Target sequence, a polymerase nucleotidyl transferase domain-containing protein from Pyrodictium, or possibly one domain of it: MGSEKDLESCIAGELGRAAKSIAVLLEAARRLTHASTLWETFEWQRAKRIIAQSIASCLCRILGCRVYMTDLHGGEPSTGLGDKDIDLIIDCPQGPNPSSLEGVAERLAAGMLRSLLGDSPYRVLGVPNIVEVHEASEFLFKKYLERGAPYVARLC

Starting binder sequence, a minibinder of 64 residues: DLKEEIEELKIYILRVAKRIKYLKKNGPKDKETEAEIERLEAQYHRSFEELFELEEKLEEEEAQ

Structure prediction before any mutation:
Amino acid sequence: MGSEKDLESCIAGELGRAAKSIAVLLEAARRLTHASTLWETFEWQRAKRIIAQSIASCLCRILGCRVYMTDLHGGEPSTGLGDKDIDLIIDCPQGPNPSSLEGVAERLAAGMLRSLLGDSPYRVLGVPNIVEVHEASEFLFKKYLERGAPYVARLC
Amino acid sequence: DLKEEIEELKIYILRVAKRIKYLKKNGPKDKETEAEIERLEAQYHRSFEELFELEEKLEEEEAQ
Repeated sequence: MGSEKDLESCIAGELGRAAKSIAVLLEAARRLTHASTLWETFEWQRAKRIIAQSIASCLCRILGCRVYMTDLHGGEPSTGLGDKDIDLIIDCPQGPNPSSLEGVAERLAAGMLRSLLGDSPYRVLGVPNIVEVHEASEFLFKKYLERGAPYVARLC
Repeated sequence: DLKEEIEELKIYILRVAKRIKYLKKNGPKDKETEAEIERLEAQYHRSFEELFELEEKLEEEEAQ
């Protein structure tokens, strides 16, 4: 209960501090592409990294997690500049259910993006979701072994 | 300069991404092609990590 509020407050704060940088990237991306394909820009890929780092820093600081990010397509063809969404892989000594964390992260990230875009981020960016969260054990079995470990970045 | 390095790296990443997409769509379905795709995907990810590092460095230099 208390640590959940601390985590949510931390993530909201980190995203708030990043919002100006993300707004600049989203504006640049809009000049380059049609709204339904904004996810296919370098600007969105950088924005994804910034959002992921904001979330990760809170997980590491508050829960002691190790957090990674990947751009593996679970068997789907590559779609250009990378994946549409953020795939976080977490290894927390004591922590919430990944599904619960995914919901908090999704709500906060989507809310910040909606504020910056003035419209649904799912429609404007052309993505079905912003953040997915996976346990490291599940990822190692399903994604690492099939695709290889070098496709992950340690965030913290 | 750093801005030039960033632009050159973006061009490189786009070329690698196009090659991966081409091989996945049109390449023969054999082990040699799968290995080439895996090599290119590793190059792609390493290059994006380098790009993010360069962009952070540029941001720091411009903030001083």

The site combined a target helix, bearing Phe42, Gln45, Arg46 and Arg49, with neighbouring loops that included Gly80, Leu81 and Tyr151. The starting binder presented two helices to it. The first met target Phe42, Gly80 and Leu81, while the second ran from the loops to the arginines. All structures and effects described here came from a structural model and, though plausible, are unverified predictions.

In round 1, the Glu55 to Arg variant was predicted to perform far worse against the target than the current lead, then the starting design. Glu55, on the binder's second helix, had rested against target Arg46 and formed a salt bridge with it. The variant could not be placed reliably, probably because the edit turned an attraction into a repulsion between positive charges.

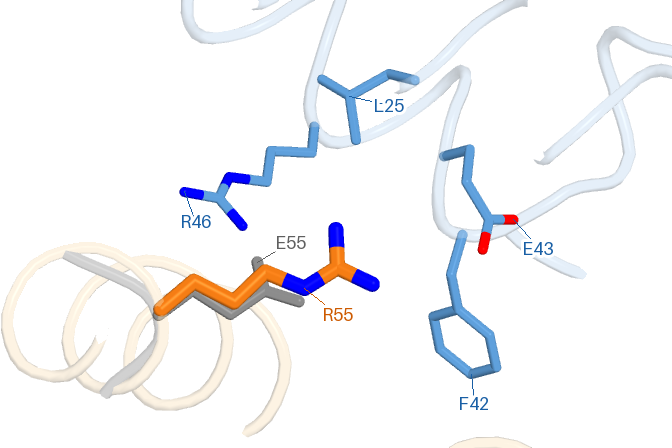
Glu55 to Arg overlaid on the earlier pose near target Phe42, Glu43 and Arg46, with the old side chain gray, the new one orange and target residues blue. Only one of the repeated predictions is pictured each time, with dashes for its possible hydrogen bonds; the description keeps to bonds found in a majority of the models.

In round 2, grafting Phe52 to Glu onto the current lead greatly loosened its predicted grip. The ring, on the second helix, had lain against target Gln45, Arg46 and Arg49, and no dependable complex emerged without it. Glutamate might seem suited to arginines, but its charge apparently could not replace a broad surface against their long side chains.

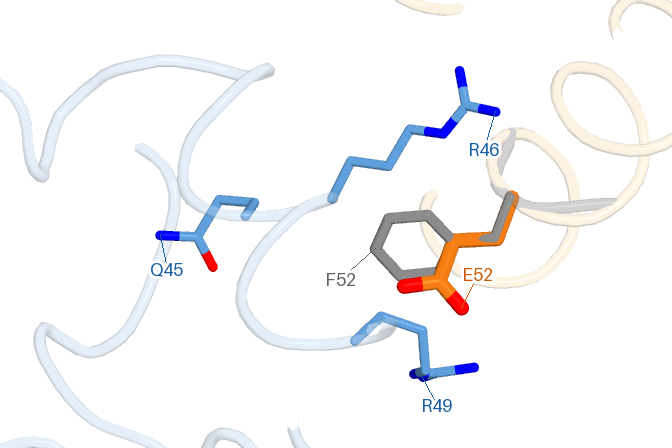
Phe52 to Glu overlaid on the earlier pose, with target Gln45, Arg46 and Arg49.

In round 3, Lys10 to Leu yielded a far looser binder in the model. Lys10, on the first helix, had leaned on target Phe42, whereas the variant's position was uncertain. Lysine can offer an aromatic ring both a flexible hydrocarbon stem and a positive charge, which a shorter, branched leucine may have been unable to imitate.

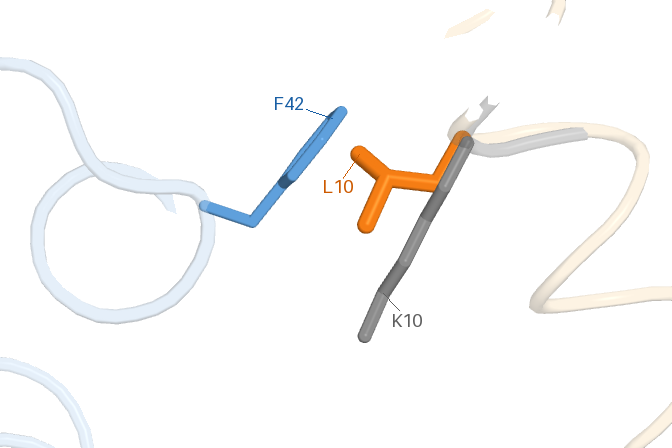
Lys10 to Leu overlaid on the earlier pose, with target Phe42.

In round 4, Phe48 to Pro in the binder was predicted to weaken binding severely. Phe48 had joined the target's helix and loop by contacting Phe42, Gln45 and Leu81. The variant found no convincing placement. Proline both removed the ring and probably distorted the second helix, and these effects could not be separated.

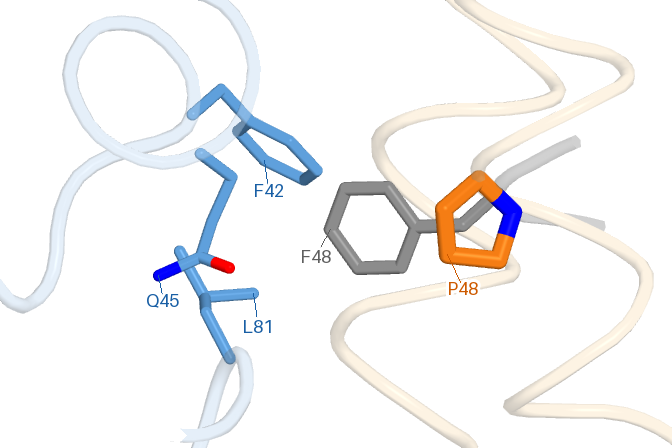
Phe48 to Pro overlaid on the earlier pose, with target Phe42, Gln45 and Leu81.

Carrying Glu41 to Ser in round 5, the binder was predicted to be about as strong as the current lead. Glu41, on the second helix, had made no persistent contact with the target. Serine settled against target Tyr151, but this small contact brought no evident benefit, and the edit was not kept.

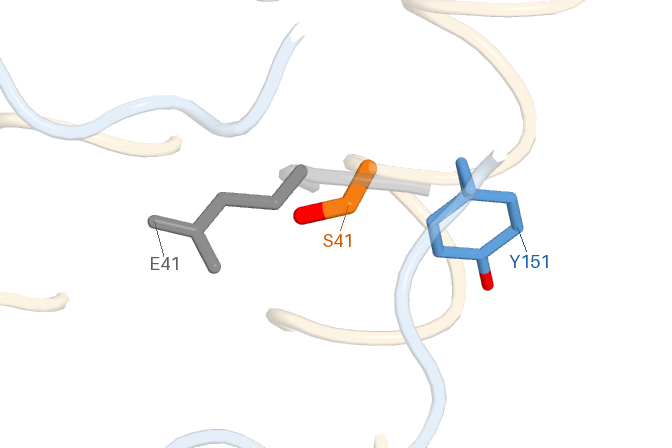
Glu41 to Ser, with target Tyr151.

In round 6, the Glu41 to Gln variant was predicted to perform worse than the current lead. Unlike the glutamate, glutamine grazed target Gly74 and Tyr151. Elsewhere, binder Tyr44 came to rest on target Gly82, and binder Arg46 on target Pro150. These contacts did not explain the decline, nor did loss of charge alone, since neutral serine had been tolerated.

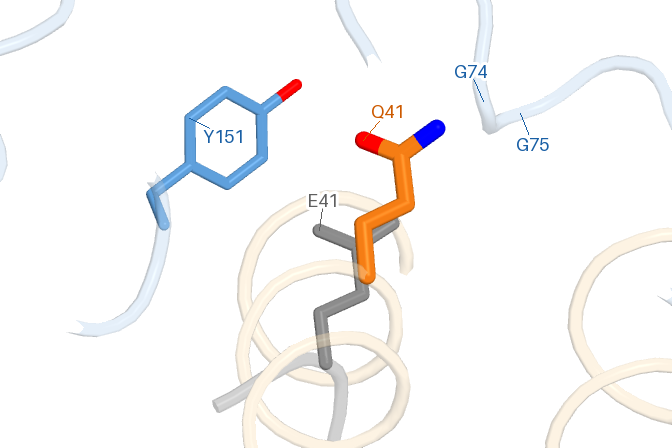
Glu41 to Gln, with target Gly74, Gly75 and Tyr151.

In round 7, introducing Glu59 to Trp loosened the modelled grip on the target. Glu59, near the end of the second helix, had formed a salt bridge with target Arg46. Tryptophan spread over target Ser21, Leu25, Arg46 and Ile50, but the wider contact apparently did not repay the lost charge pairing.

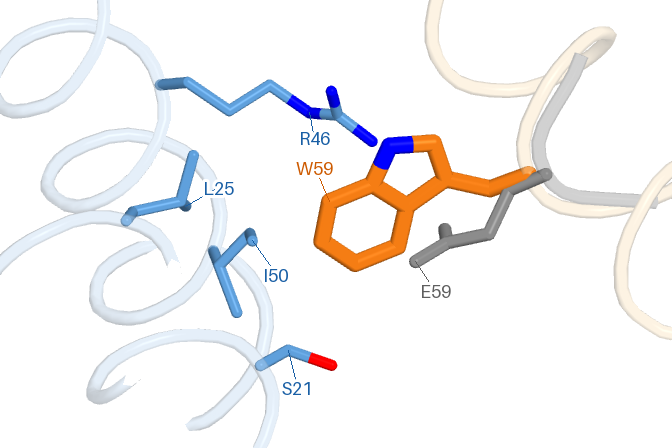
Glu59 to Trp, with target Ser21, Leu25, Arg46 and Ile50.

In round 8, Phe52 to Met gave a much looser predicted binder. The contacts with target Gln45, Arg46 and Arg49 gave way to an unresolved binding arrangement. Methionine preserved hydrophobicity yet fared poorly, as glutamate had, suggesting that the position needed a flat aromatic ring, which can also interact favorably with arginine's positive charge.

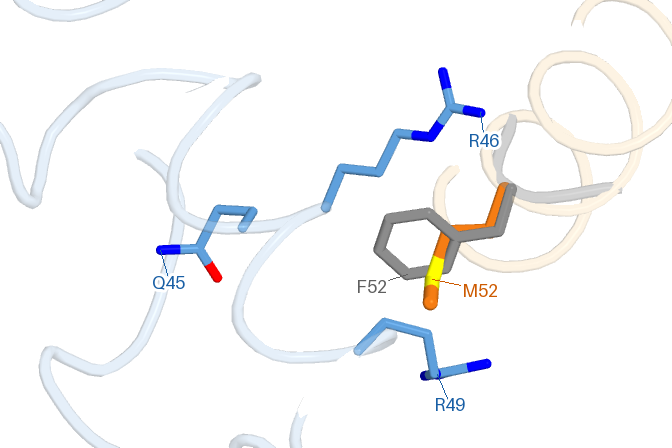
Phe52 to Met overlaid on the earlier pose, with target Gln45, Arg46 and Arg49.

In round 9, Glu49 to Asp in the binder sharply weakened predicted binding. Glu49, on the second helix, had made a salt bridge with target Arg49, and the variant could not be positioned with any certainty. Aspartate retained the charge but was shorter by a methylene group, so reach may have been decisive.

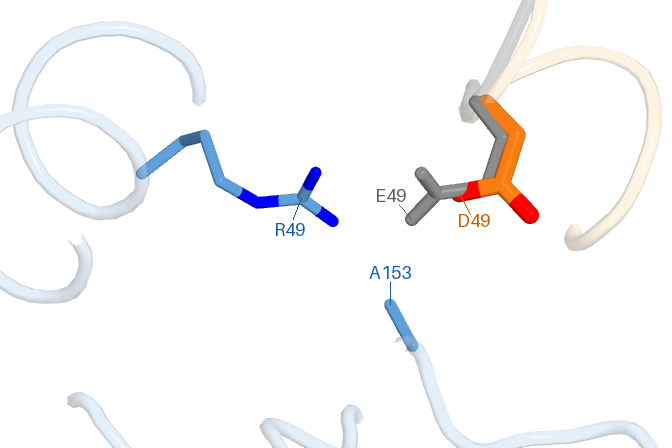
Glu49 to Asp overlaid on the earlier pose, with target Arg49 and Ala153.

With His45 to Leu in round 10, the binder was expected to be far weaker than the current lead. His45, on the second helix, had sat against target Asp71 and Tyr151, while the variant lacked a trustworthy placement. This partly polar patch presumably suited a ring capable of hydrogen bonding better than a purely aliphatic side chain.

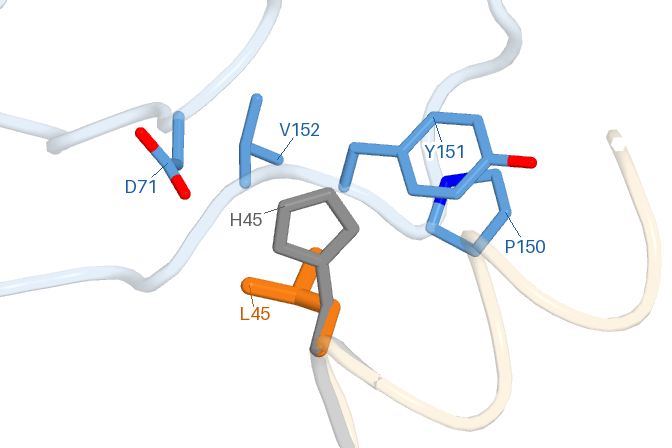
His45 to Leu overlaid on the earlier pose, with target Asp71, Pro150, Tyr151 and Val152.

In round 11, the Glu38 to His variant performed on par with the current lead in the prediction. Glu38, early in the second helix, had had no lasting partner on the target. Histidine lay against target Arg147 and hydrogen-bonded to its backbone. Such contacts at the rim may have been worth little more than those with water, and the edit was set aside.

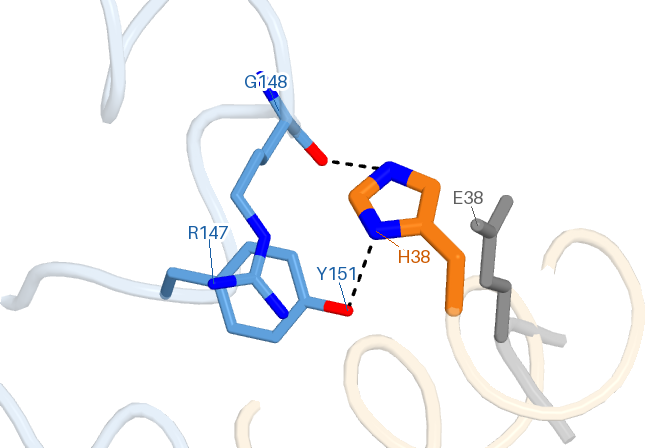
Glu38 to His, with target Arg147, Gly148 and Tyr151.

In round 12, grafting Glu59 to Lys onto the current lead was predicted to loosen its grip greatly. The acid that had paired with target Arg46 became a base, and the model no longer settled on a complex. The penalty exceeded that of neutral tryptophan, consistent with repulsion being added to the loss of the salt bridge.

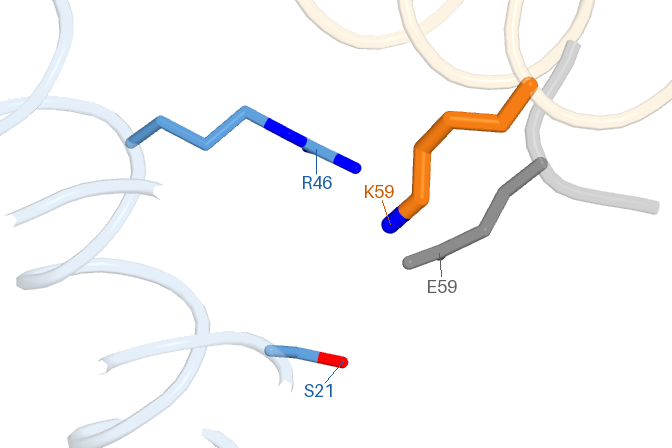
Glu59 to Lys, with target Ser21 and Arg46.

In round 13, Leu14 to Phe produced a far looser binder in the model. Leu14, on the first helix, had nestled against target Phe42 and Leu81, but the variant's binding arrangement was unclear. Both side chains were hydrophobic, so the larger, more rigid ring probably crowded a space that leucine had fitted.

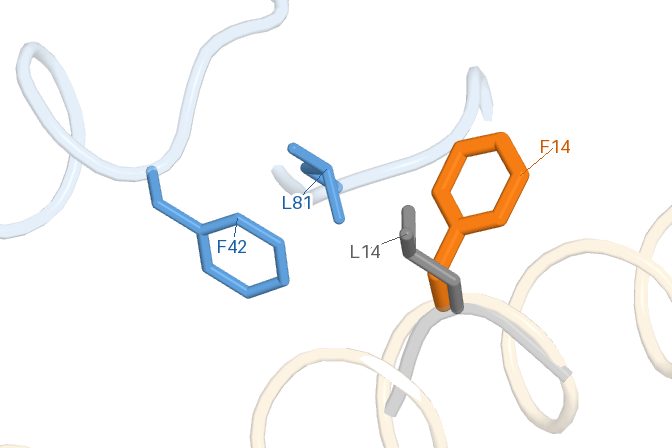
Leu14 to Phe overlaid on the earlier pose, with target Phe42 and Leu81.

In round 14, Tyr44 to Lys in the binder greatly strengthened predicted binding. Tyr44, on the second helix, had rested on target Leu81 and hydrogen-bonded to the backbone of Gly82. Lysine instead lay along target Gly80 and bonded to its backbone. Meanwhile, binder His45 left target Asp71, gaining a hydrogen bond to the backbone of target Pro150 and contact with Val152. A slender, flexible donor may have suited the glycine-rich loop and let the helix seat better. This variant became the current lead.

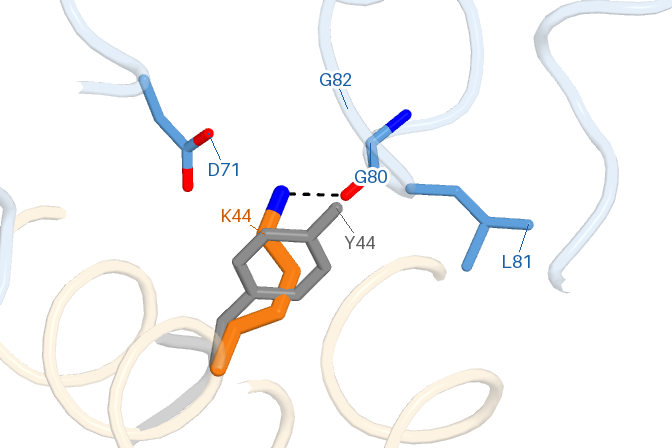
Tyr44 to Lys, with target Asp71, Gly80, Leu81 and Gly82.

Carrying Lys21 to Ile in round 15, the binder was predicted to be essentially no different from the current lead. Lys21, on the first helix, had only brushed target Ser78, and isoleucine only brushed target Gly80. Neither seemed engaged enough for its chemistry to matter, and the edit was not adopted.

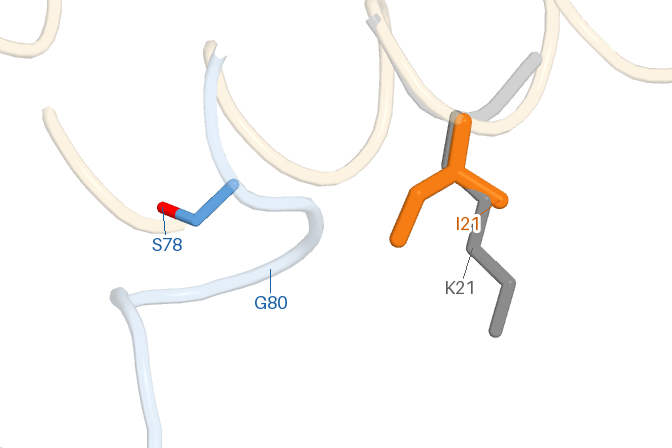
Lys21 to Ile, with target Ser78 and Gly80.

In round 16, the Lys10 to Ile variant was predicted to perform far worse than the current lead. Lysine had still lain against target Phe42, and its replacement again left no reliable complex. Isoleucine and leucine thus behaved alike, suggesting that lysine's length or charge supplied something a branched hydrophobic residue could not.

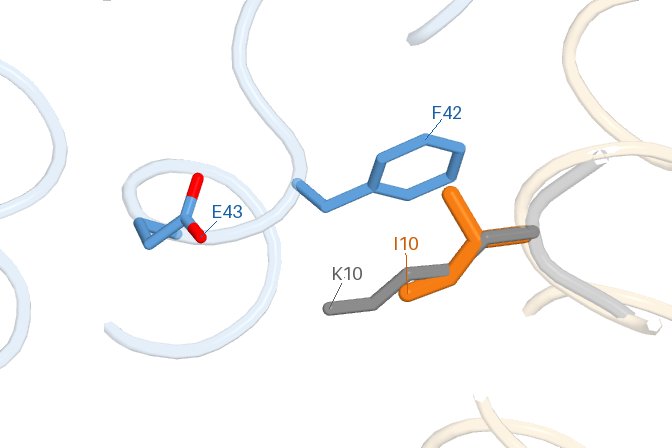
Lys10 to Ile overlaid on the earlier pose, with target Phe42 and Glu43.

In round 17, adding Glu56 to Asp to the current lead improved its predicted grip. Glu56, on the second helix, had made only glancing contact with target Arg46, whereas aspartate formed a salt bridge with it. The shorter side chain probably held its carboxylate in a better position, although the same shortening had been costly at binder position 49. The edit was carried forward alongside Lys44.

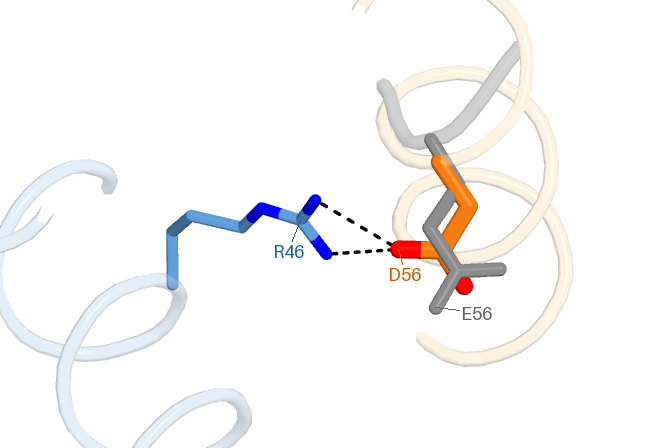
Glu56 to Asp, with target Arg46.

In round 18, Asn26 to His yielded a binder modelled as roughly equivalent to the current lead. Neither side chain, at the end of the first helix, engaged the target consistently, which probably accounted for the lack of effect. Asparagine was retained.

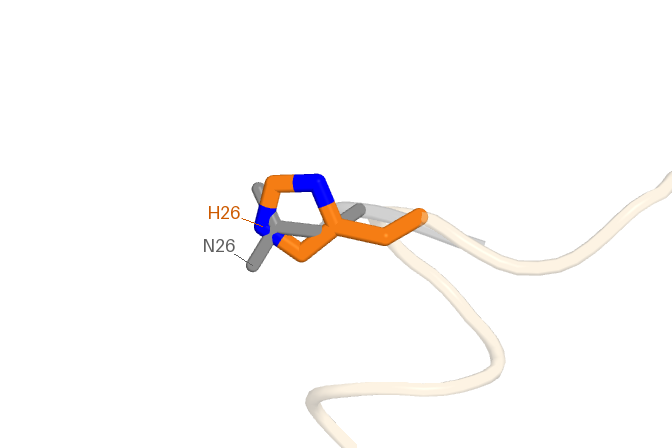
Asn26 to His, with no target residue near enough to be drawn.

In round 19, Lys21 to Ile, now in the binder containing Asp56, left predicted binding about as it was. Lysine had no sustained target contact in this background, and isoleucine again just skimmed target Gly80. The position still appeared peripheral, and the edit was not kept.

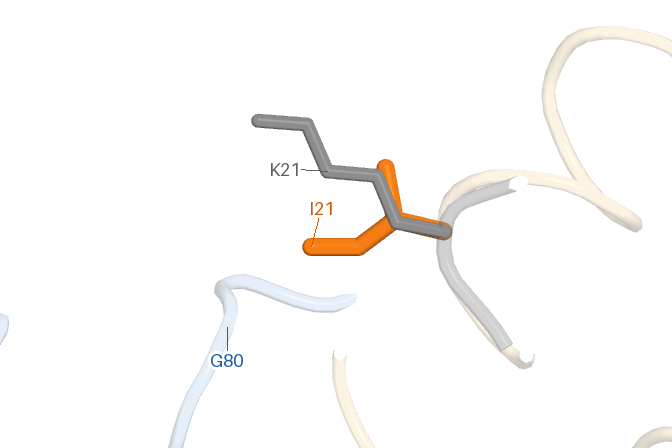
Lys21 to Ile, with target Gly80.

The best design overall was that of round 17, combining Tyr44 to Lys with Glu56 to Asp. It was predicted to bind far better than the starting design, and its interface was modelled with confidence.

Final binder sequence: DLKEEIEELKIYILRVAKRIKYLKKNGPKDKETEAEIERLEAQKHRSFEELFELEDKLEEEEAQ

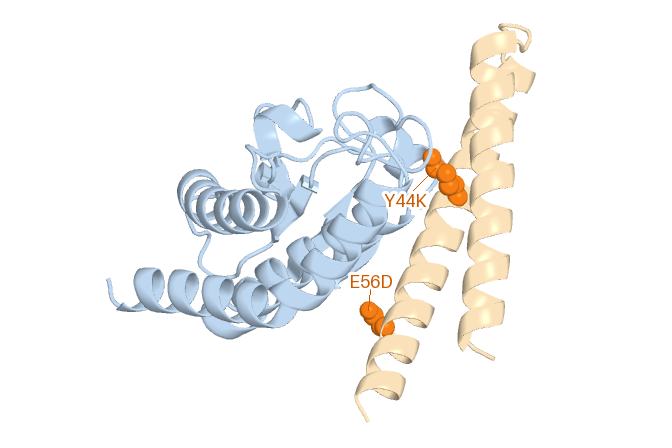
The whole final complex, with the target pale blue, the binder pale orange and the side chains that differ from the start as orange spheres.

Taken together, the predictions favored a closely fitted core around target Phe42, formed by binder Lys10, Ile13, Leu14, Phe48 and Leu51, although positions 13 and 51 were never varied. They also favored an aromatic ring at binder position 52, against target Gln45, Arg46 and Arg49. Hydrophobicity alone was insufficient, since branched replacements for Lys10, a larger ring at 14, proline at 48 and methionine at 52 were all strongly disfavored.

Around the target's arginines, the predictions favored acids of suitable length: binder Glu55, Asp56 and Glu59 for Arg46, and binder Glu49 for Arg49. Toward the loops, they favored side chains able to hydrogen-bond to the target backbone, with binder Lys44 reaching Gly80 and binder His45 reaching Pro150. At the rim, binder Glu38 paired with target Arg147 and binder Glu41 lay against target Pro77 and Tyr151 in the final model, but earlier rounds had tolerated histidine at 38 and serine, though not glutamine, at 41. The edits tried at binder positions 21 and 26 made little difference. Above all, the predictions argued against placing positive charge beside target Arg46, shortening binder Glu49, or exchanging the polar side chains at binder positions 45 and 59 for hydrophobic ones.